Client: The target is an ArsR family transcriptional regulator, possibly just one domain of it, and I have an 83-residue minibinder. Where does it sit?

Target sequence: MNDYKNQILEILKNSEQPMDVEKIREAAGIGNWNTALKHLLELKLQGIIEGQKTTKSWVFWIKKEASER

Starting binder: SEMIKLKPLKPAGIEAIIEREGGKYLVMIFDYGPDAKDPDDAPDGPMYEVEVSSREEALRLAREELAARGVTEYEVILSRAQQ

Computed backbone of the complex, before any changes:
């Protein structure tokens, strides 16, 4: 069921910068922007990732662990 | 920050997510349509998005949108960092 969420997490783990929804959508192979955004917001709801709305979209990232142990 | 999700108890091709941003609440209605074969067939972008200034109004709007689509039974999921 949640293949997209696992793919999104791998993409974000390999990224050193916050990623825009469209970039995440493309990398995860998700066909629809709404579907990508919904999965990202669900991960944010669960506290697994962080995200912030921008003027035209959203950016998401995994909190960097280097400064937190 | 605070997030609220209204998830239909039975799949209905619609879900609502509310997020608090900068003292306002963004209401997002994700509508995949009753004829969509797959969530991937939903329209680009949120189908309906509006900002309101109160949590209660955000919830009322989300509930009304679901009710307009015939969804009267849903789970309310809260994010509040510690949940």
């Amino acid at each position: 069921m949640n293949d997209y969420k696992n793919q999104i997490l791998e993409i974000l783990k390999n990224s050193e910068q916050p990623m825009d929804v469209e970039k995440i959508r493309e990398a995860a192979g998700i066909g629809n922007w709404n579907t990508a955004l919904k999965h990202l917001l669900e991960l944010k709801l669960q506290g697994i990732i962080e995200g912030q709305k921008t003027t035209k979209s959203w950016v998401f990232w995994i909190k960097k662990e280097a400064s937190e142990r | 920050s605070e997030m609220i999700k209204l998830k239909p108890l039975k799949p209905a091709g619609i879900e609502a997510i509310i997020e608090r941003e900068g003292g306002k609440y963004l209401v997002m209605i994700f509508d995949y349509g009753p004829d969509a074969k797959d969530p991937d067939d939903a329209p680009d972008g949120p189908m309906y998005e509006v900002e309101v200034s109160s949590r209660e109004e955000a919830l009322r709007l989300a509930r009304e949108e679901l009710a307009a689509r015939g969804v009267t039974e849903y789970e309310v999921i809260l994010s509040r960092a510690q949940q």

Consultant: The site is mostly helical. Target L37, L41 and L45 form a hydrophobic patch, extended by W58 on a strand and bordered by charged K38, E42, K44 and K53. The binder lays its strands across this surface, while a loop reaches target N32, N34 and T35. All structures and effects here come from computation, not experiment. Each variant is compared with the best design so far, the parent sequence.

Client: Would you label K5->A + P43->W a gain, a loss or neutral for binding?

Consultant: Neutral, by prediction, so the parent sequence stays. Binder K5 lies against target E42 and L45 and forms a salt bridge with E42, whereas alanine only grazes L45. At binder position 43, the backbone hydrogen bond moves from target N34 to N32. Either that salt bridge matters little or the swaps offset each other.

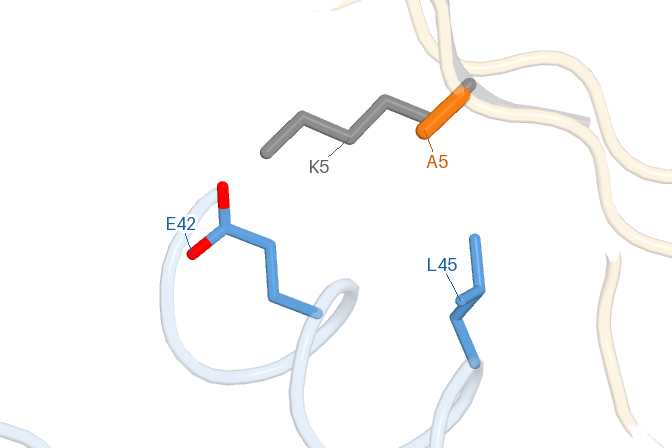
Binder swap K5->A, with the old side chain in gray, the new one in orange, and target E42 and L45 in blue. Only one of the repeated predictions is pictured each time, with dashes for its possible hydrogen bonds; the text follows the consensus of the predictions, so the two can differ.

Client: Would you expect E19->H to change the stability of the complex?

Consultant: Yes, the model suggests it is destabilised, and the swap is dropped. Histidine keeps binder E19's contact with target W58 but loses its salt bridge to target K44. It seems to give up a charge pair and offer nothing in return.

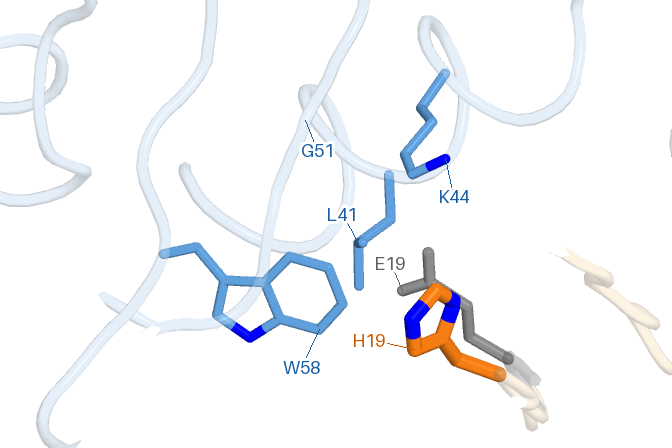
Binder swap E19->H, with target L41, K44 and W58.

Client: Evaluate E49->W + S79->M: better binder, worse binder or equivalent?

Consultant: A far worse binder, as modelled, so neither swap is kept. In the parent sequence, binder E49 forms a salt bridge with target K53, and binder S79 rests on target L45. The variant cannot be placed reliably on the target. Losing the charge pair or crowding a small residue's space could each be responsible.

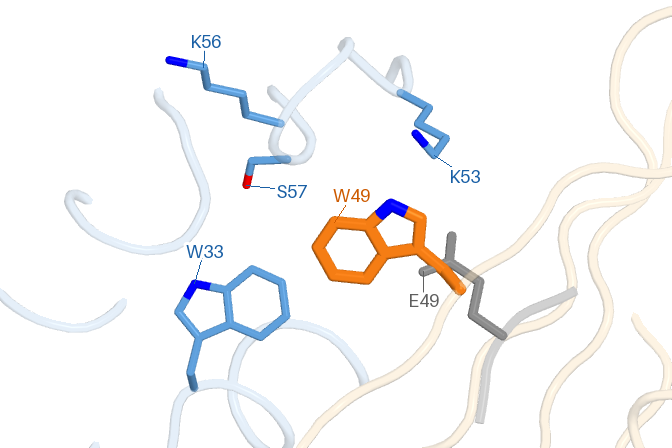
Binder swap E49->W, with target W33, K53, K56 and S57.

Client: Quick check on G45->N: gain, loss or wash?

Consultant: A predicted gain, and this becomes the parent sequence. Both residues hydrogen-bond to target N34 through the binder's backbone, so the contacts do not explain it. Asparagine is less flexible than glycine and may help steady the loop.

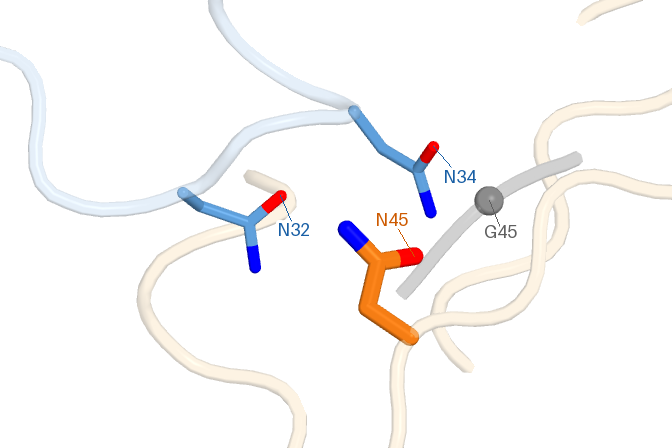
Binder swap G45->N in an overlay, with target N32 and N34.

Client: How does S1->E + S79->I change binding?

Consultant: It is expected to erode binding severely, and the variant is discarded. Binder S1 only brushes target K44, and binder S79 sits against target L45; after the swaps there is no dependable arrangement to inspect. Both variants that enlarge position 79 fare badly, hinting at limited room, but each carries another swap.

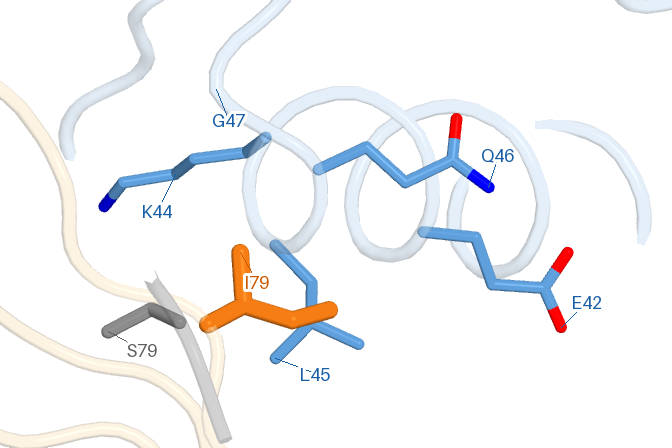
Binder swap S79->I in an overlay, with target K44, L45 and Q46.

Client: How does E15->D + L66->F bind compared with the parent sequence?

Consultant: More tightly, by prediction, and both swaps carry forward. Binder D15 behaves as E15 does, touching target K38 and forming a salt bridge with it while lying near the like-charged target E42. Binder position 66, in a helix, makes no lasting target contact with either residue. Elsewhere, binder K5 loses contact with target L45. None of this explains the gain, and neither swap can take the credit alone.

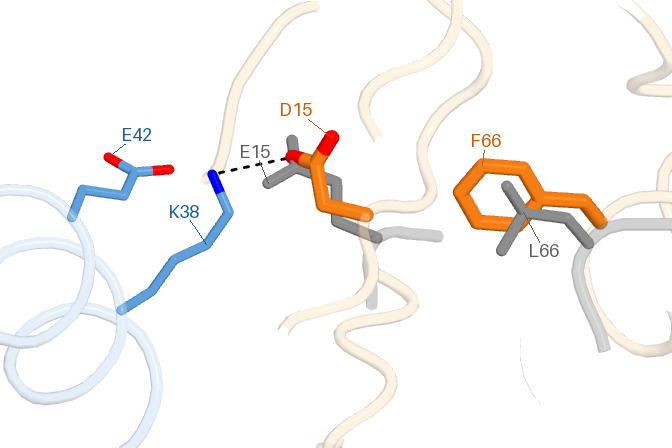
Binder swaps E15->D + L66->F, with target K38 and E42.

Client: Is I17->T + E21->P best labelled a gain, a loss or neutral?

Consultant: A large computed loss, so the parent sequence stands. Binder I17 presses on target L41, while binder E21 scarcely reaches target K53 and W58. The variant has no trustworthy docked structure. Threonine would weaken a hydrophobic contact, and proline could disrupt the strand carrying both positions, so either may be at fault.

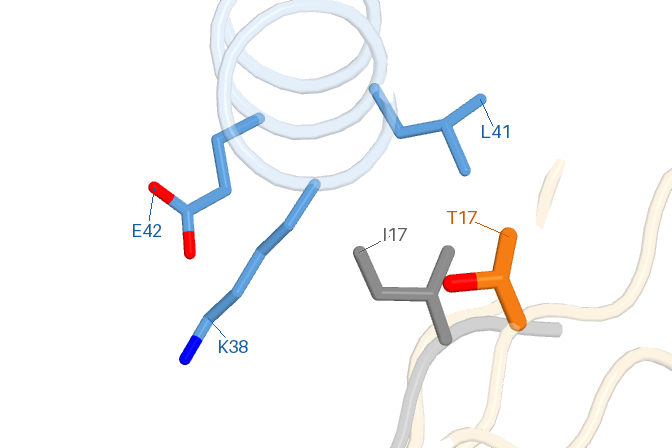
Binder swap I17->T, with target K38, L41 and E42.

Client: Would you expect D15->R + M47->A to alter the complex's stability?

Consultant: Yes, it is predicted to be greatly destabilised, and the pair is dropped. In the parent sequence, binder D15 pairs with target K38, and binder M47 leans on target N34. The variant's placement is too uncertain to give contacts. Arginine would put a positive charge beside that lysine and alanine would remove packing, but their effects cannot be separated.

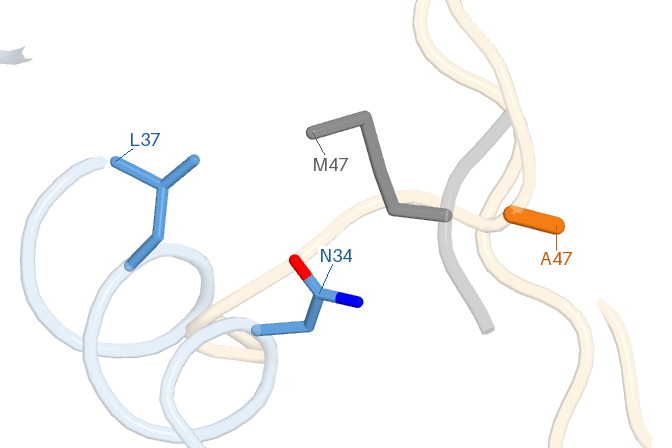
Binder swap M47->A in an overlay, with target N34 and L37.

Client: Does L78->E make a better, worse or equivalent binder?

Consultant: A worse one in the model, so it is not kept. Binder L78 only skims target L45, and glutamate makes no consistent contact. Binder M47 also comes away from target N34. With so little direct contact at stake, the cause may be indirect, perhaps a charge unsettling the binder's own strand.

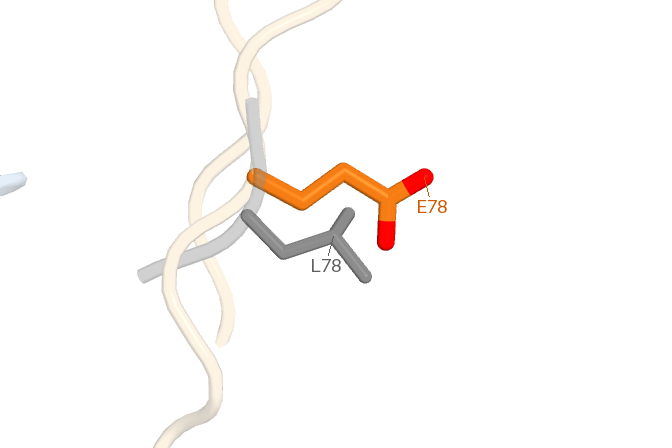
Binder swap L78->E, with no target residue near enough to be drawn.

Client: A quick check on P46->T: gain, loss or wash?

Consultant: A computed gain, and it joins the parent sequence. By this stage binder P46 only grazes target N34, as does threonine. The differences lie elsewhere: binder D40 leaves target Y4 to rest on target H39 and form a backbone hydrogen bond with it, and binder D41 gains a hydrogen bond to target N2. Binder K5 is no longer near the like-charged target K38, though binder D15 stops packing against that lysine. Removing proline plausibly lets the preceding loop settle differently.

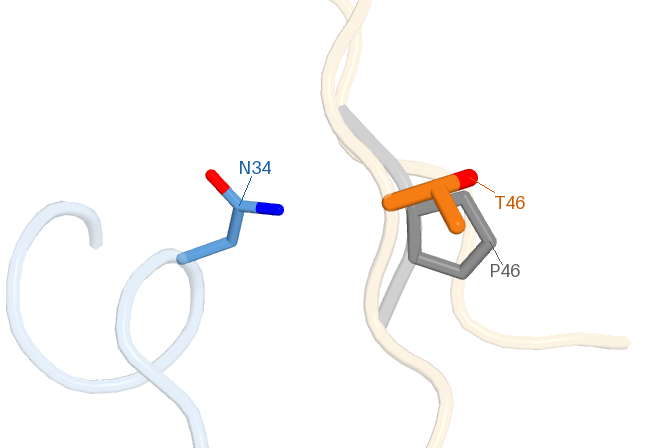
Binder swap P46->T, with target N34.

Client: Briefly, what does E19->V + P43->M do to binding?

Consultant: It is predicted to boost binding, and both swaps are adopted. Binder V19 keeps the contact with target W58 but gives up the salt bridge to target K44. Binder M43 retains the backbone hydrogen bond that P43 now makes to target N32 and adds packing against target G31. Binder K5 and I77 both regain contact with target L45. Histidine at position 19 loses the same bridge and fares worse, so valine may suit the strand and the tryptophan better, or methionine may cover the cost.

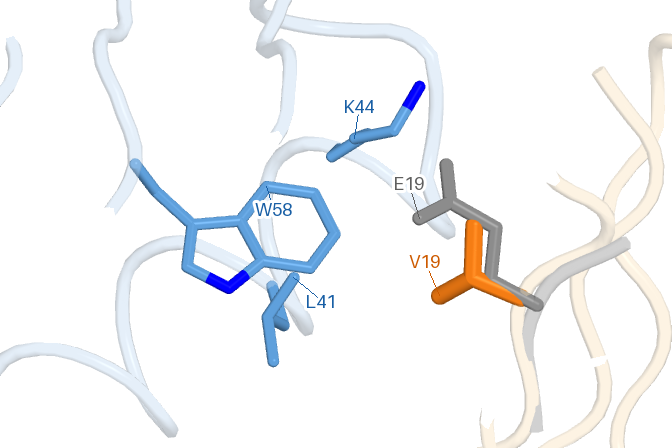
Binder swap E19->V, with target L41, K44 and W58.

Client: Describe how F30->S binds relative to the parent sequence.

Consultant: More weakly, as modelled, so phenylalanine stays. Binder F30 spans target N34, L37, K38 and L41, whereas serine hardly reaches K38. Binder M47 picks up target L37, but binder K5 and I77 lose target L45, and binder D41 stops packing against target N2. Serine appears too small to fill the ring's place.

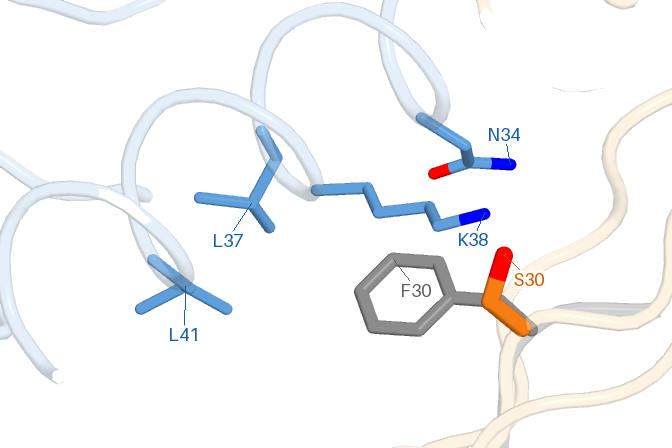
Binder swap F30->S, with target N34, L37, K38 and L41.

Client: How would you label D15->E: gain, loss or neutral?

Consultant: Neutral in the prediction, so D15 remains. Both acids form the salt bridge with target K38. Glutamate adds packing on that lysine but approaches the negative target E42, which may cancel the benefit. Binder K5 also nears target K38, and binder D41 loses its packing on target N2. The tie suggests that L66->F may have mattered in the earlier pair, although the surrounding sequence has changed since.

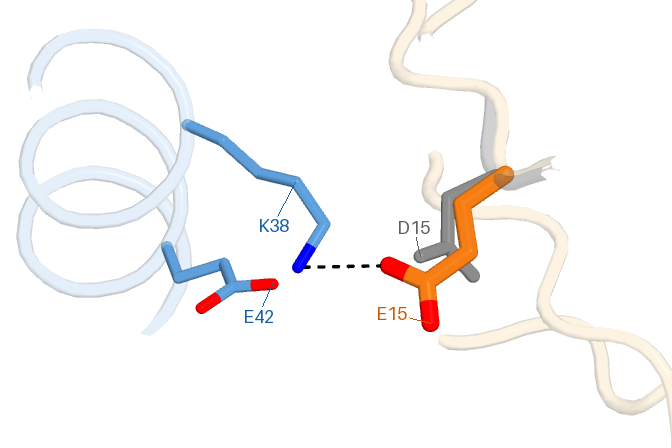
Binder swap D15->E, with target K38 and E42.

Client: Would you expect L26->I + N45->K to affect how stable the complex is?

Consultant: Yes, it is computed to be less stable, and neither swap is kept. Binder I26 touches target K53 and W58 just as leucine does. Binder K45 preserves the backbone hydrogen bonds to target N32 and N34, but replaces the hydrogen bond N45 now makes to target T35 with simple packing, and brings a positive charge near target K38. Binder D40 loses its bond to target H39, and binder D41 loses its bond to target Y4 and its packing on target N2. Lysine is the likelier cause, though it is not tested alone.

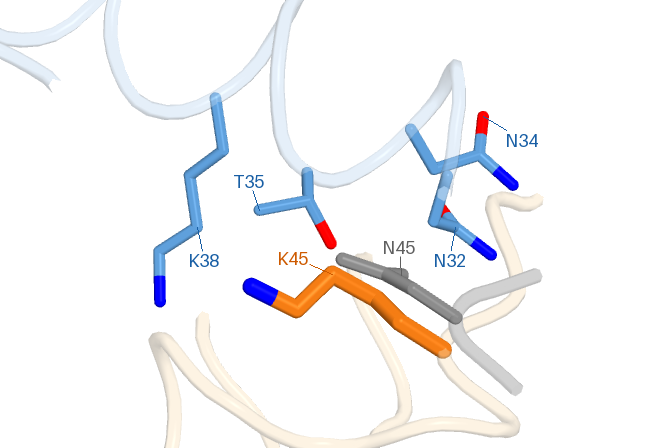
Binder swap N45->K, with target N32, N34, T35 and K38.

Client: Evaluate F30->M: better, worse or equivalent?

Consultant: A far worse binder by prediction, and it is set aside. Methionine keeps contact with target K38 but loses target N34, L37 and L41. The binder's loop also shifts: N45 gains hydrogen bonds to target N32 and N34, D40 trades target H39 for Y4, and D41 loses packing on target N2. Hydrophobicity alone seems insufficient here; the broad, flat ring probably matters.

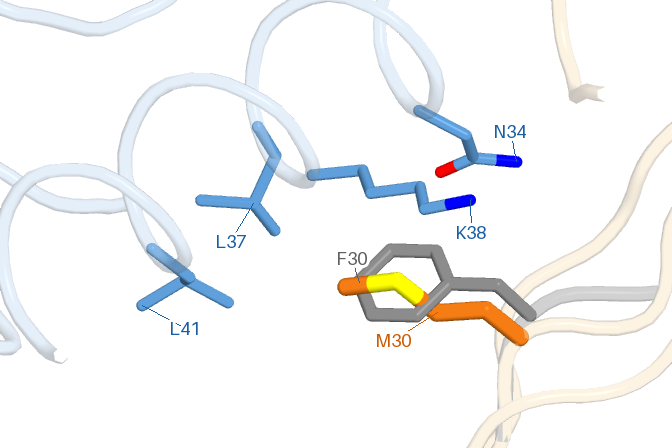
Binder swap F30->M, with target N34, L37, K38 and L41.

Client: And F30->D: gain, loss or wash?

Consultant: A large predicted loss, leaving the parent sequence unchanged. Binder D30 touches target K38 and forms a salt bridge with it, but abandons target N34, L37 and L41. Binder D40 exchanges its backbone bond to target H39 for another hydrogen bond to that residue, while binder D41 loses its bond to target Y4 and its packing on target N2. A new charge pair apparently cannot replace the ring's coverage of the leucines.

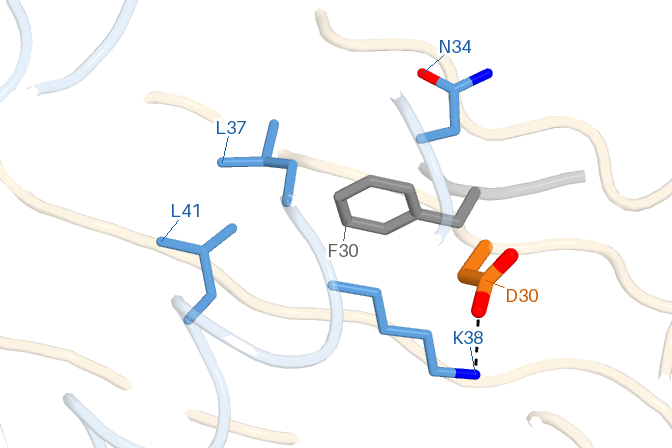
Binder swap F30->D, with target N34, L37, K38 and L41.

Client: In short, how does L26->S + A42->N change binding?

Consultant: It erodes modelled binding, so both swaps are dropped. Binder L26 lies against target K53 and W58, while serine only brushes K53. Binder A42 has a backbone hydrogen bond to target T35, whereas asparagine makes only glancing contact with target N32 and T35. Binder D41 also loses packing on target N2. Both positions give something up, so either could contribute.

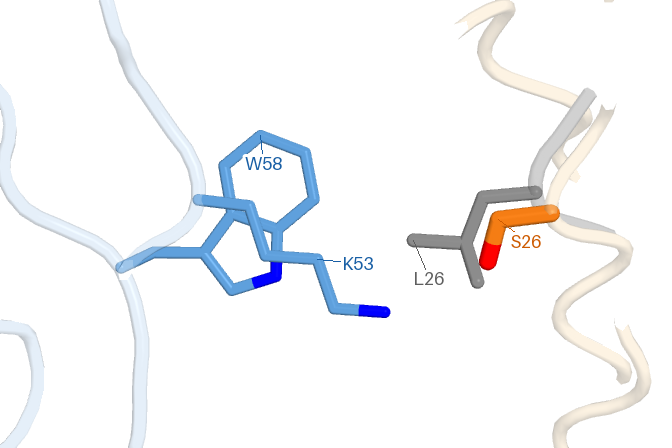
Binder swap L26->S, with target K53 and W58.

Client: Which design comes out best overall?

Consultant: The one carrying E15->D + E19->V + P43->M + G45->N + P46->T + L66->F. It is predicted to bind far better than the starting design, and its interface is modelled with confidence.

Final binder: SEMIKLKPLKPAGIDAIIVREGGKYLVMIFDYGPDAKDPDDAMDNTMYEVEVSSREEALRLAREEFAARGVTEYEVILSRAQQ

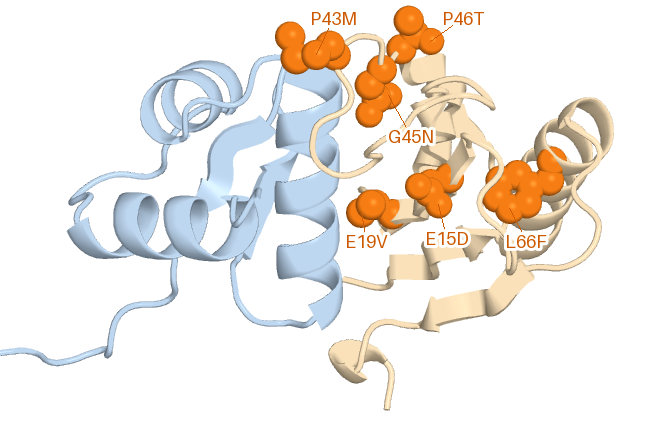
The whole final complex, with the target in pale blue, the binder in pale orange, and side chains that differ from the start as orange spheres.

Client: So what does this target want from a binder?

Consultant: The predictions favor a hydrophobic sheet face built around binder F30, whose ring covers target N34, L37, K38 and L41. Around it, binder M3, I17, M28 and I77 cover target L41 and L45, while binder V19, L26 and M28 meet target W58. At the rim, the favored design pairs opposite charges: either acid at binder position 15 with target K38, and binder E49 with target K53. Binder K5 pairs with target E42 but may be dispensable.

In and beside the binder's loop, the predictions favor asparagine over glycine at 45 and threonine over proline at 46, each supported by a single swap. Binder N45 bonds to target N32, N34 and T35, and binder D40 and D41 reach target H39, N2 and Y4. Binder V19, M43 and F66 are supported only as parts of pairs.

The clearest things to avoid in the binder are a small, flexible or charged replacement for F30, histidine at 19 and glutamate at 78. Paired swaps argue, less firmly, against positive charges facing target K38, small polar residues at binder 17 or 26, proline within the strand at 21, and extra bulk at 79.